# Mutating an antibody Fv against a cyanobacterial tetratricopeptide repeat protein

The helical site on this tetratricopeptide repeat protein from Cyanobacteriota posed a mixed chemical problem. Lysines and acidic residues lay among hydrophobic side chains, so a binder had to cover nonpolar surface while accommodating charges of both signs.

Target: MQGDQNCYESHEWNWQLYTKTGNQRMQANLYQEAQQAYQQAVDLAKSLLSQAKHTATHPDAIHVYVVSCHNLADCFLAMGDARQAEAILQQAYTEIIDTMNQSSFSKDLRFEALKALKIASCEMHSFYQQQNQLTSANKVMQDAIASAKVFLAQFQIQQIYP

Starting Fv: VH: EVQLVESGGGLVQPGGSLRLSCAASGLTLYNSPMSWVRQAPGKGLEWVSVFFYRSYTDNADSVKGRFTISRDNSKNTLYLQMNSLRAEDTAVYYCARETHSGYIDVWGQGTTVTVSS VL: DIQMTQSPSSLSASVGDRVTITCRASQSIYSYLNWYQQKPGKAPKLLIYAASKLQSGVPSRFSGSGSGTDFTLTISSLQPEDFAIYYCQEDLEMSFPVTFGPGTKVDIK

All structures and binding outcomes were predicted in silico from a model's assessment of the interface, not measured. HC and LC mark the binder's heavy and light chains, each numbered sequentially; numbered residues without a chain label are the target's. Each mutant was made from and compared with the best design so far, the working design.

## HC asparagine 31 to leucine, HC serine 101 to aspartate, LC tyrosine 32 to histidine

This mutant was computed to be strongly unfavorable. Originally, HC Asn31 hydrogen-bonded to Asn71, HC Ser101 bonded to Glu112 and Lys115, and LC Tyr32 lay against Phe111 and Lys115. Aspartate may have repelled Glu112, but the mutant could not be placed reliably.

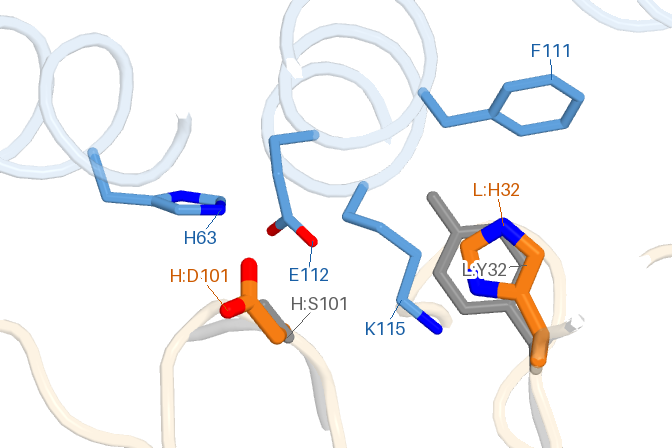
HC serine 101 to aspartate and LC tyrosine 32 to histidine are overlaid on the earlier pose, old side chains gray and new orange, with target Phe111, Glu112 and Lys115 blue. These views use one predicted model apiece and draw its polar contacts as dashes; the text goes by what most predictions agree on, which may be fewer bonds.

## HC tyrosine 53 to tryptophan, HC arginine 54 to lysine, HC serine 101 to glycine

The calculation strongly disfavored this combination. In CDR-H2, HC Tyr53 had contacted His70 and Ile119, while HC Arg54 paired with Glu123. No dependable structure emerged to explain the loss.

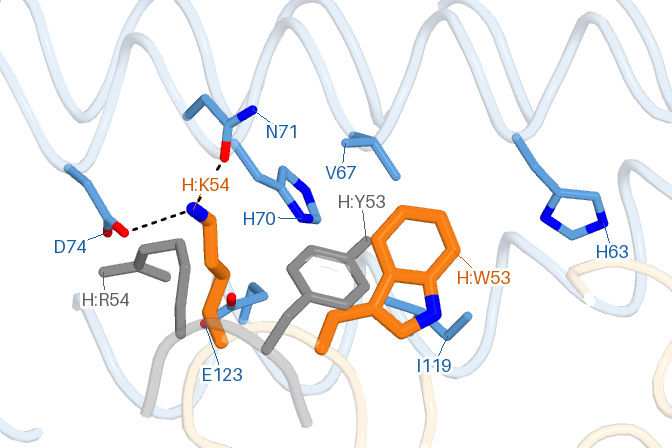
HC tyrosine 53 to tryptophan and HC arginine 54 to lysine, near His70, Asp74 and Glu123.

## HC tyrosine 30 to glutamate

This CDR-H1 mutation was computed to be highly unfavorable. Tyrosine had packed against Asp74 and hydrogen-bonded to it, whereas glutamate found no lasting partner. A carboxylate probably could not replace a hydrogen-bond donor facing another acid.

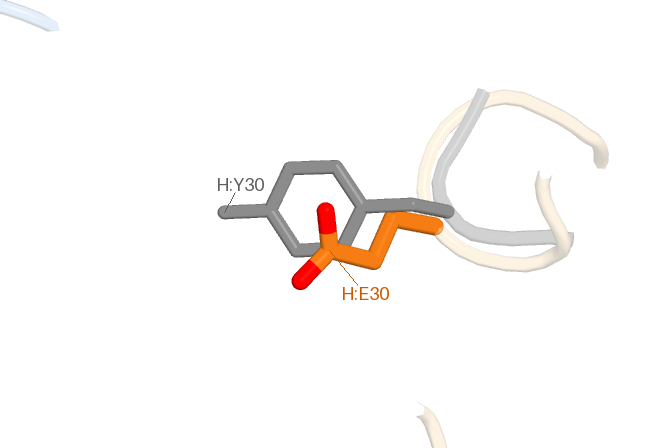
HC tyrosine 30 to glutamate, with the earlier binder overlaid on the new pose.

## HC arginine 54 to lysine

Alone, this mutation was strongly disfavored by the calculation. Arginine had rested on Asp74 and Leu77 and paired with Glu123. Lysine formed salt bridges with both acids but traded Leu77 for His70, and the LC Glu93 backbone lost its bond to Lys118. Charge was apparently insufficient; arginine's reach and flat guanidinium group may have mattered.

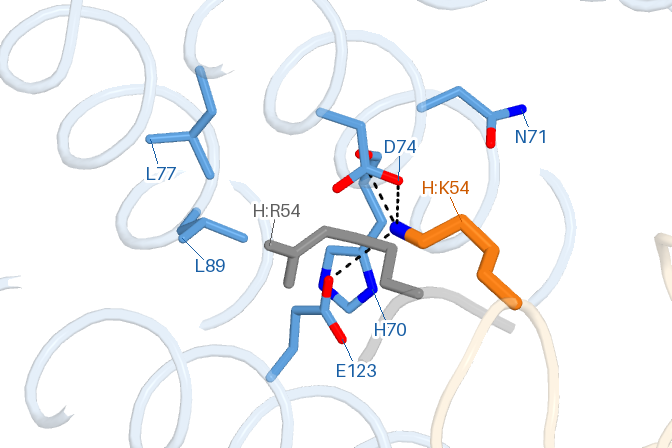
HC arginine 54 to lysine, among His70, Asp74, Leu77 and Glu123.

## HC tyrosine 53 to aspartate, HC serine 101 to arginine, LC aspartate 91 to glutamine

The computed effect was very unfavorable. The replaced side chains had hydrogen-bonded to His70 and Glu112 and formed a salt bridge with Lys115, respectively. The new pose was too uncertain to interpret.

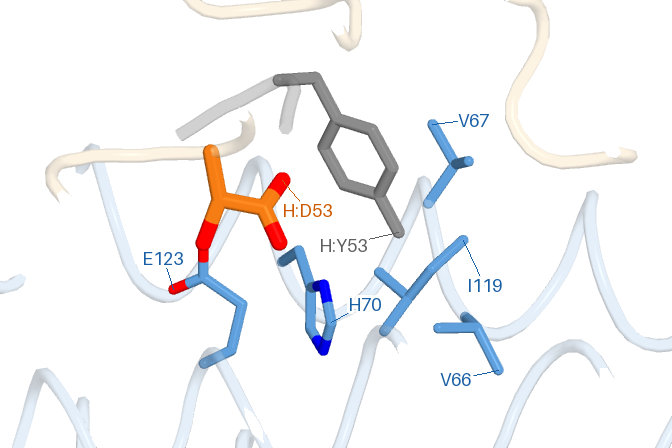
HC tyrosine 53 to aspartate, near His70, Ile119 and Glu123.

## LC tyrosine 32 to glutamate

This CDR-L1 mutation was favored by the calculation and entered the working design. Glutamate gave up tyrosine's packing on Phe111 and the bond to its backbone, but stayed against Lys115 and added a salt bridge there. That pairing apparently outweighed both the nearby negative charge of Glu112 and a lost bond between HC Ser55 and Ser126.

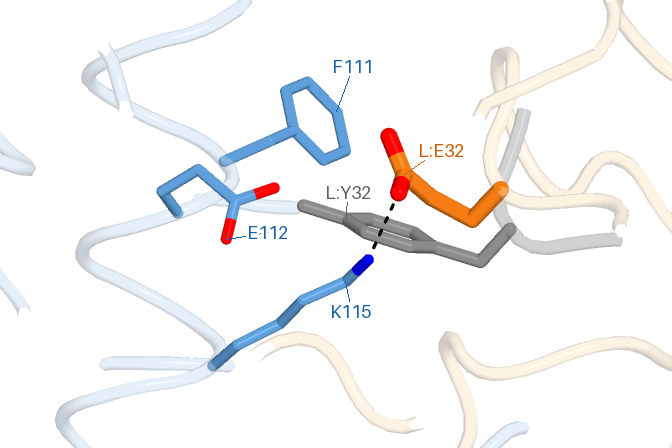
LC tyrosine 32 to glutamate, beside Phe111, Glu112 and Lys115.

## HC phenylalanine 52 to tyrosine, HC histidine 100 to phenylalanine, LC proline 97 to lysine

Computed to be favorable together, all three were carried forward. In CDR-H3, HC Phe100 kept His63 and Val67, though not Ile119, and its less polar ring plausibly suited this patch. HC Tyr52 kept Ile119 but left Cys122, while LC position 97 made no persistent contact either way.

Elsewhere, HC Arg54 exchanged its Glu123 salt bridge for a bond to Asn71, LC Met94 reached Leu114, and LC Phe96 reached Ile119. No single mutation could be credited.

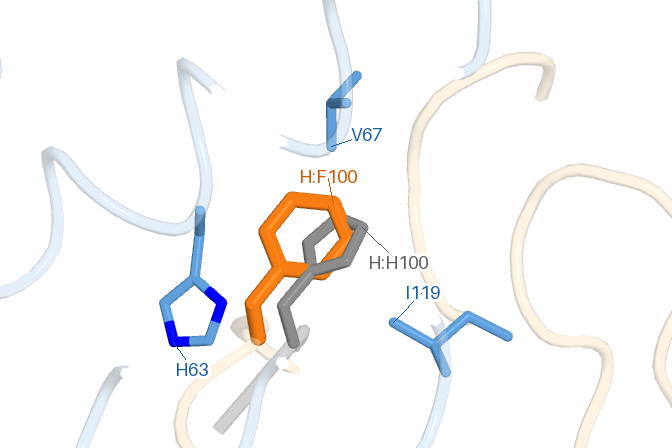
HC histidine 100 to phenylalanine, with His63, Val67 and Ile119.

## HC proline 33 to threonine, HC serine 55 to threonine, LC serine 31 to lysine

The calculation favored this mutant, which became the working design. None of the old residues had steadily engaged the target. HC Thr33 still did not, while HC Thr55 only grazed Ser126 and LC Lys31 brushed Asp108.

The benefit may have been indirect. HC Tyr52 gained packing on Lys118, HC Tyr53 settled against His70, and HC Arg54 recovered Glu123, although other contacts lapsed.

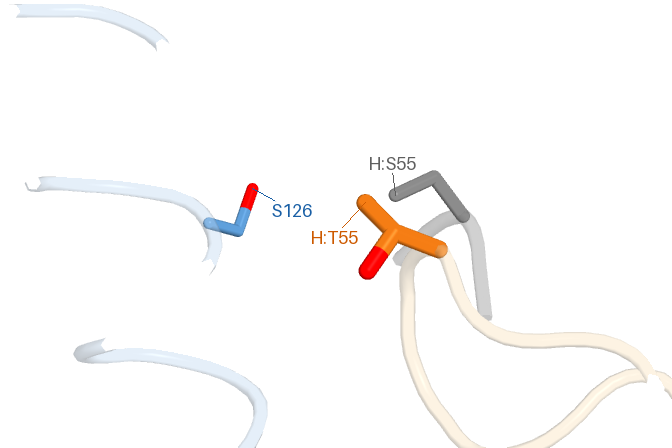
HC serine 55 to threonine near Ser126, with the earlier binder overlaid on the new pose.

## LC lysine 31 to asparagine, LC aspartate 91 to tyrosine, LC phenylalanine 96 to tryptophan

This set was computed to be neutral and was not kept. In CDR-L3, LC Tyr91 replaced the Lys115 salt bridge with packing and hydrogen-bonded to Lys118. LC Trp96 retained Lys118 and Cys122 and added Pro162, while LC Asn31 remained peripheral. The gains possibly offset the lost charge pair.

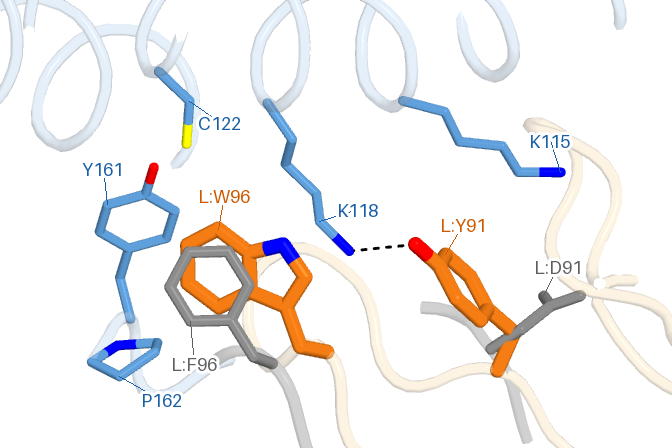
LC aspartate 91 to tyrosine and LC phenylalanine 96 to tryptophan, near Lys115, Lys118 and Cys122.

## HC phenylalanine 100 to tryptophan

The calculation was indifferent, so phenylalanine stayed. By this stage it covered His63, Val67 and Ile119, and the larger tryptophan reached only those same residues.

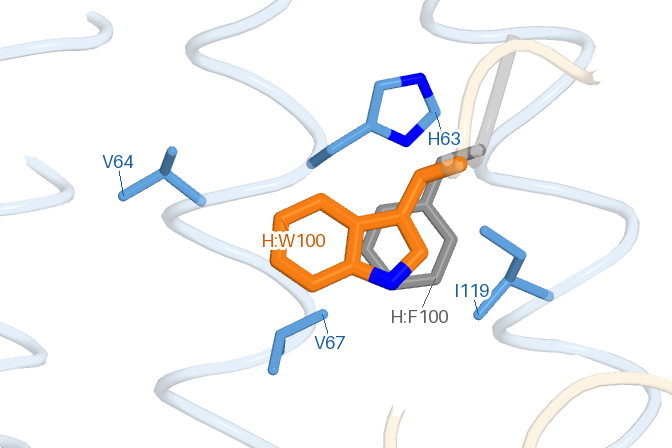
HC phenylalanine 100 to tryptophan, with His63, Val67 and Ile119.

## HC tyrosine 52 to leucine, HC serine 101 to valine, LC tyrosine 30 to tryptophan

These mutations were heavily disfavored by the calculation. HC Leu52 lost Ile119 and merely skimmed Lys118 and Cys122. HC Val101 met Glu112 without serine's hydrogen bond, and LC Trp30, in CDR-L1, kept Lys107 and Phe111 but lost the bond to Asp108. Any of these losses could have contributed.

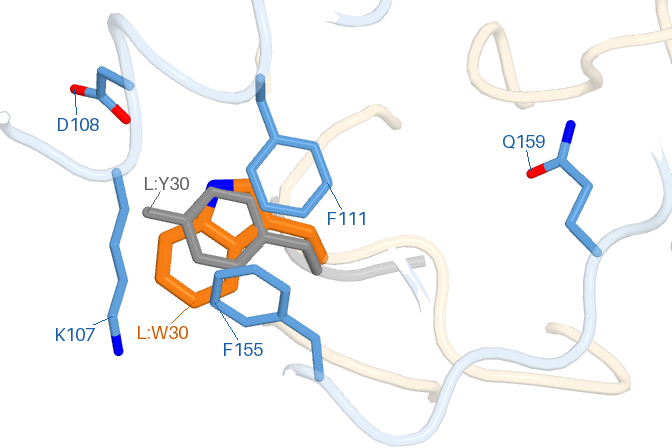
LC tyrosine 30 to tryptophan, beside Lys107, Asp108 and Phe111.

## HC tyrosine 30 to threonine, LC serine 28 to glutamine, LC leucine 92 to arginine

This mutant was computed to be unfavorable. HC Thr30 lost Asp74, as glutamate had, and LC Arg92 abandoned leucine's packing on Phe111 for a glancing contact with Lys118. New contacts from LC Gln28 to Ile157 and the Phe155 backbone apparently did not compensate.

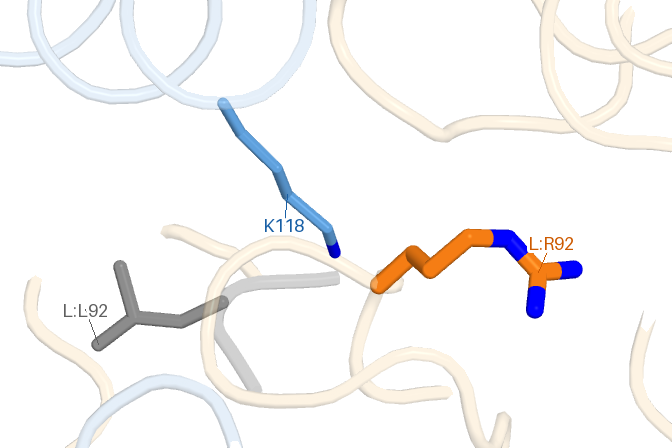
LC leucine 92 to arginine near Lys118, with the earlier binder overlaid on the new pose.

## LC serine 95 to threonine

Computed to be neutral, this CDR-L3 mutation was set aside. Both residues bonded to Lys118 through their backbone, which probably made the extra methyl group unimportant.

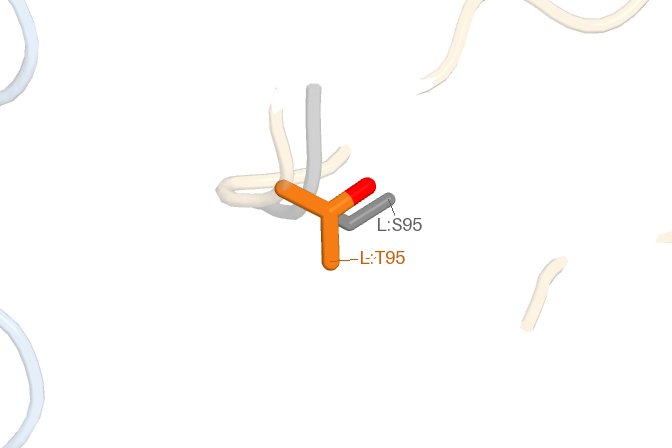
LC serine 95 to threonine in close-up.

## HC serine 101 to histidine, LC tyrosine 30 to valine, LC serine 95 to glutamine

The calculation disfavored this mutant by a wide margin. HC His101 preserved serine's hydrogen bonds and added packing on Asp60 and Glu112, while LC Gln95 kept its backbone bond. LC Val30 retained Phe111 but exchanged Lys107 and Asp108 for Phe155 and Ile157. The lost Asp108 bond or histidine's bulk may have been costly, but the contacts did not settle the cause.

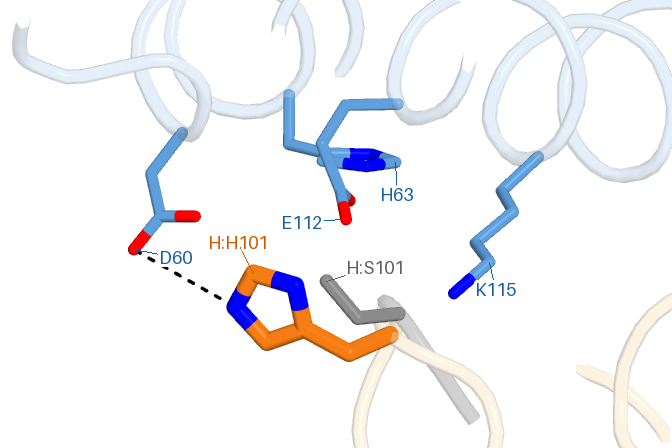
HC serine 101 to histidine, among Asp60, Glu112 and Lys115.

## HC phenylalanine 100 to tyrosine, LC tyrosine 30 to histidine, LC serine 95 to aspartate

The computed result was neutral, leaving the working design unchanged. HC Tyr100 matched phenylalanine's contacts, LC His30 kept only Phe111, and LC Asp95 left Lys118 to brush Ile160 and Pro162. The bonds to Asp108 and Lys118 thus seemed dispensable in this combination.

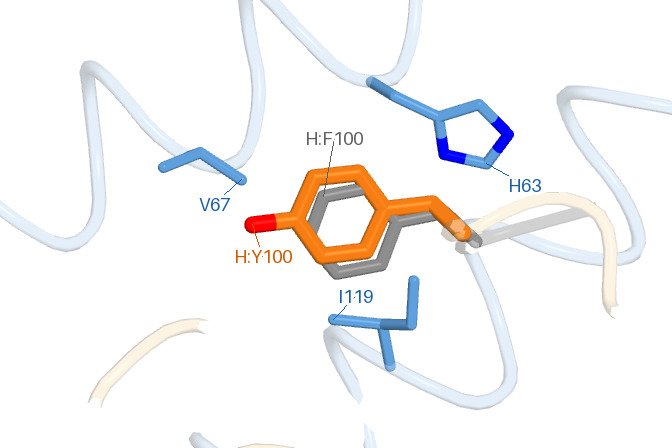
HC phenylalanine 100 to tyrosine, with His63, Val67 and Ile119.

## HC tyrosine 56 to threonine, HC phenylalanine 100 to leucine, LC serine 28 to aspartate

Neither favored nor disfavored by the calculation, this set was not adopted. In CDR-H2, HC Thr56 lost His125 and most contact with Cys122, while HC Leu100 lost Val67. In possible compensation, LC Asp28 reached Ile157 and the CDR-L3 backbone bonded to Gln159.

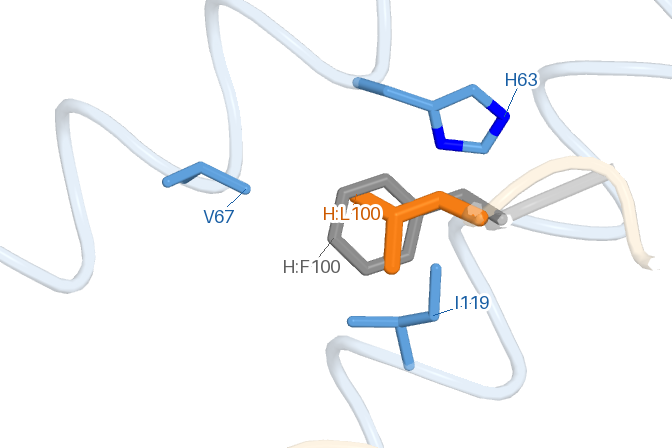
HC phenylalanine 100 to leucine, with His63, Val67 and Ile119.

## The resulting design and the site's preferences

The best design was computed to be far more favorable than the start. It carried LC tyrosine 32 to glutamate and the two sets that introduced HC Tyr52, HC Phe100 and LC Lys97, then HC Thr33, HC Thr55 and LC Lys31.

Final Fv: VH: EVQLVESGGGLVQPGGSLRLSCAASGLTLYNSTMSWVRQAPGKGLEWVSVFYYRTYTDNADSVKGRFTISRDNSKNTLYLQMNSLRAEDTAVYYCARETFSGYIDVWGQGTTVTVSS VL: DIQMTQSPSSLSASVGDRVTITCRASQSIYKELNWYQQKPGKAPKLLIYAASKLQSGVPSRFSGSGSGTDFTLTISSLQPEDFAIYYCQEDLEMSFKVTFGPGTKVDIK

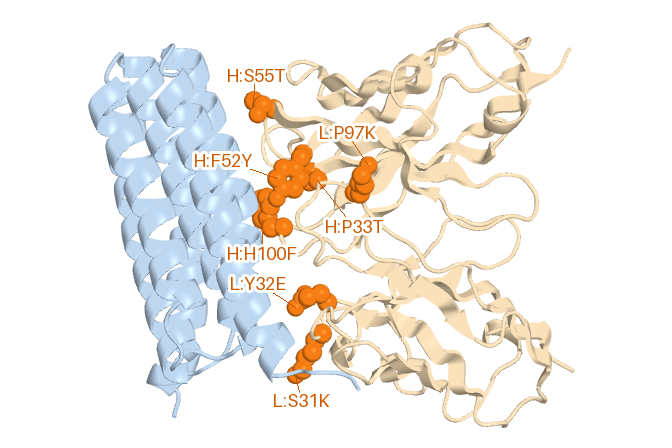
The final complex, with the target pale blue, the binder pale orange and mutated side chains as orange spheres.

On the evidence of single mutations, the predictions favored an acid at LC 32 facing Lys115, tyrosine at HC 30 against Asp74, and arginine at HC 54 beside Asp74 and Glu123. At HC 100, they accepted several aromatic or hydrophobic side chains over His63, Val67 and Ile119, with no reward for extra size.

Less directly, the combined mutations supported an aromatic ring at HC 52 over Ile119, a small hydrogen-bond donor at HC 101 for Glu112, and a ring at LC 30 with leucine at LC 92 against Phe111. The predictions argued against glutamate at HC 30 and lysine at HC 54. They also counseled keeping HC Ser101, since every mutant replacing it was strongly disfavored, although each carried other mutations too.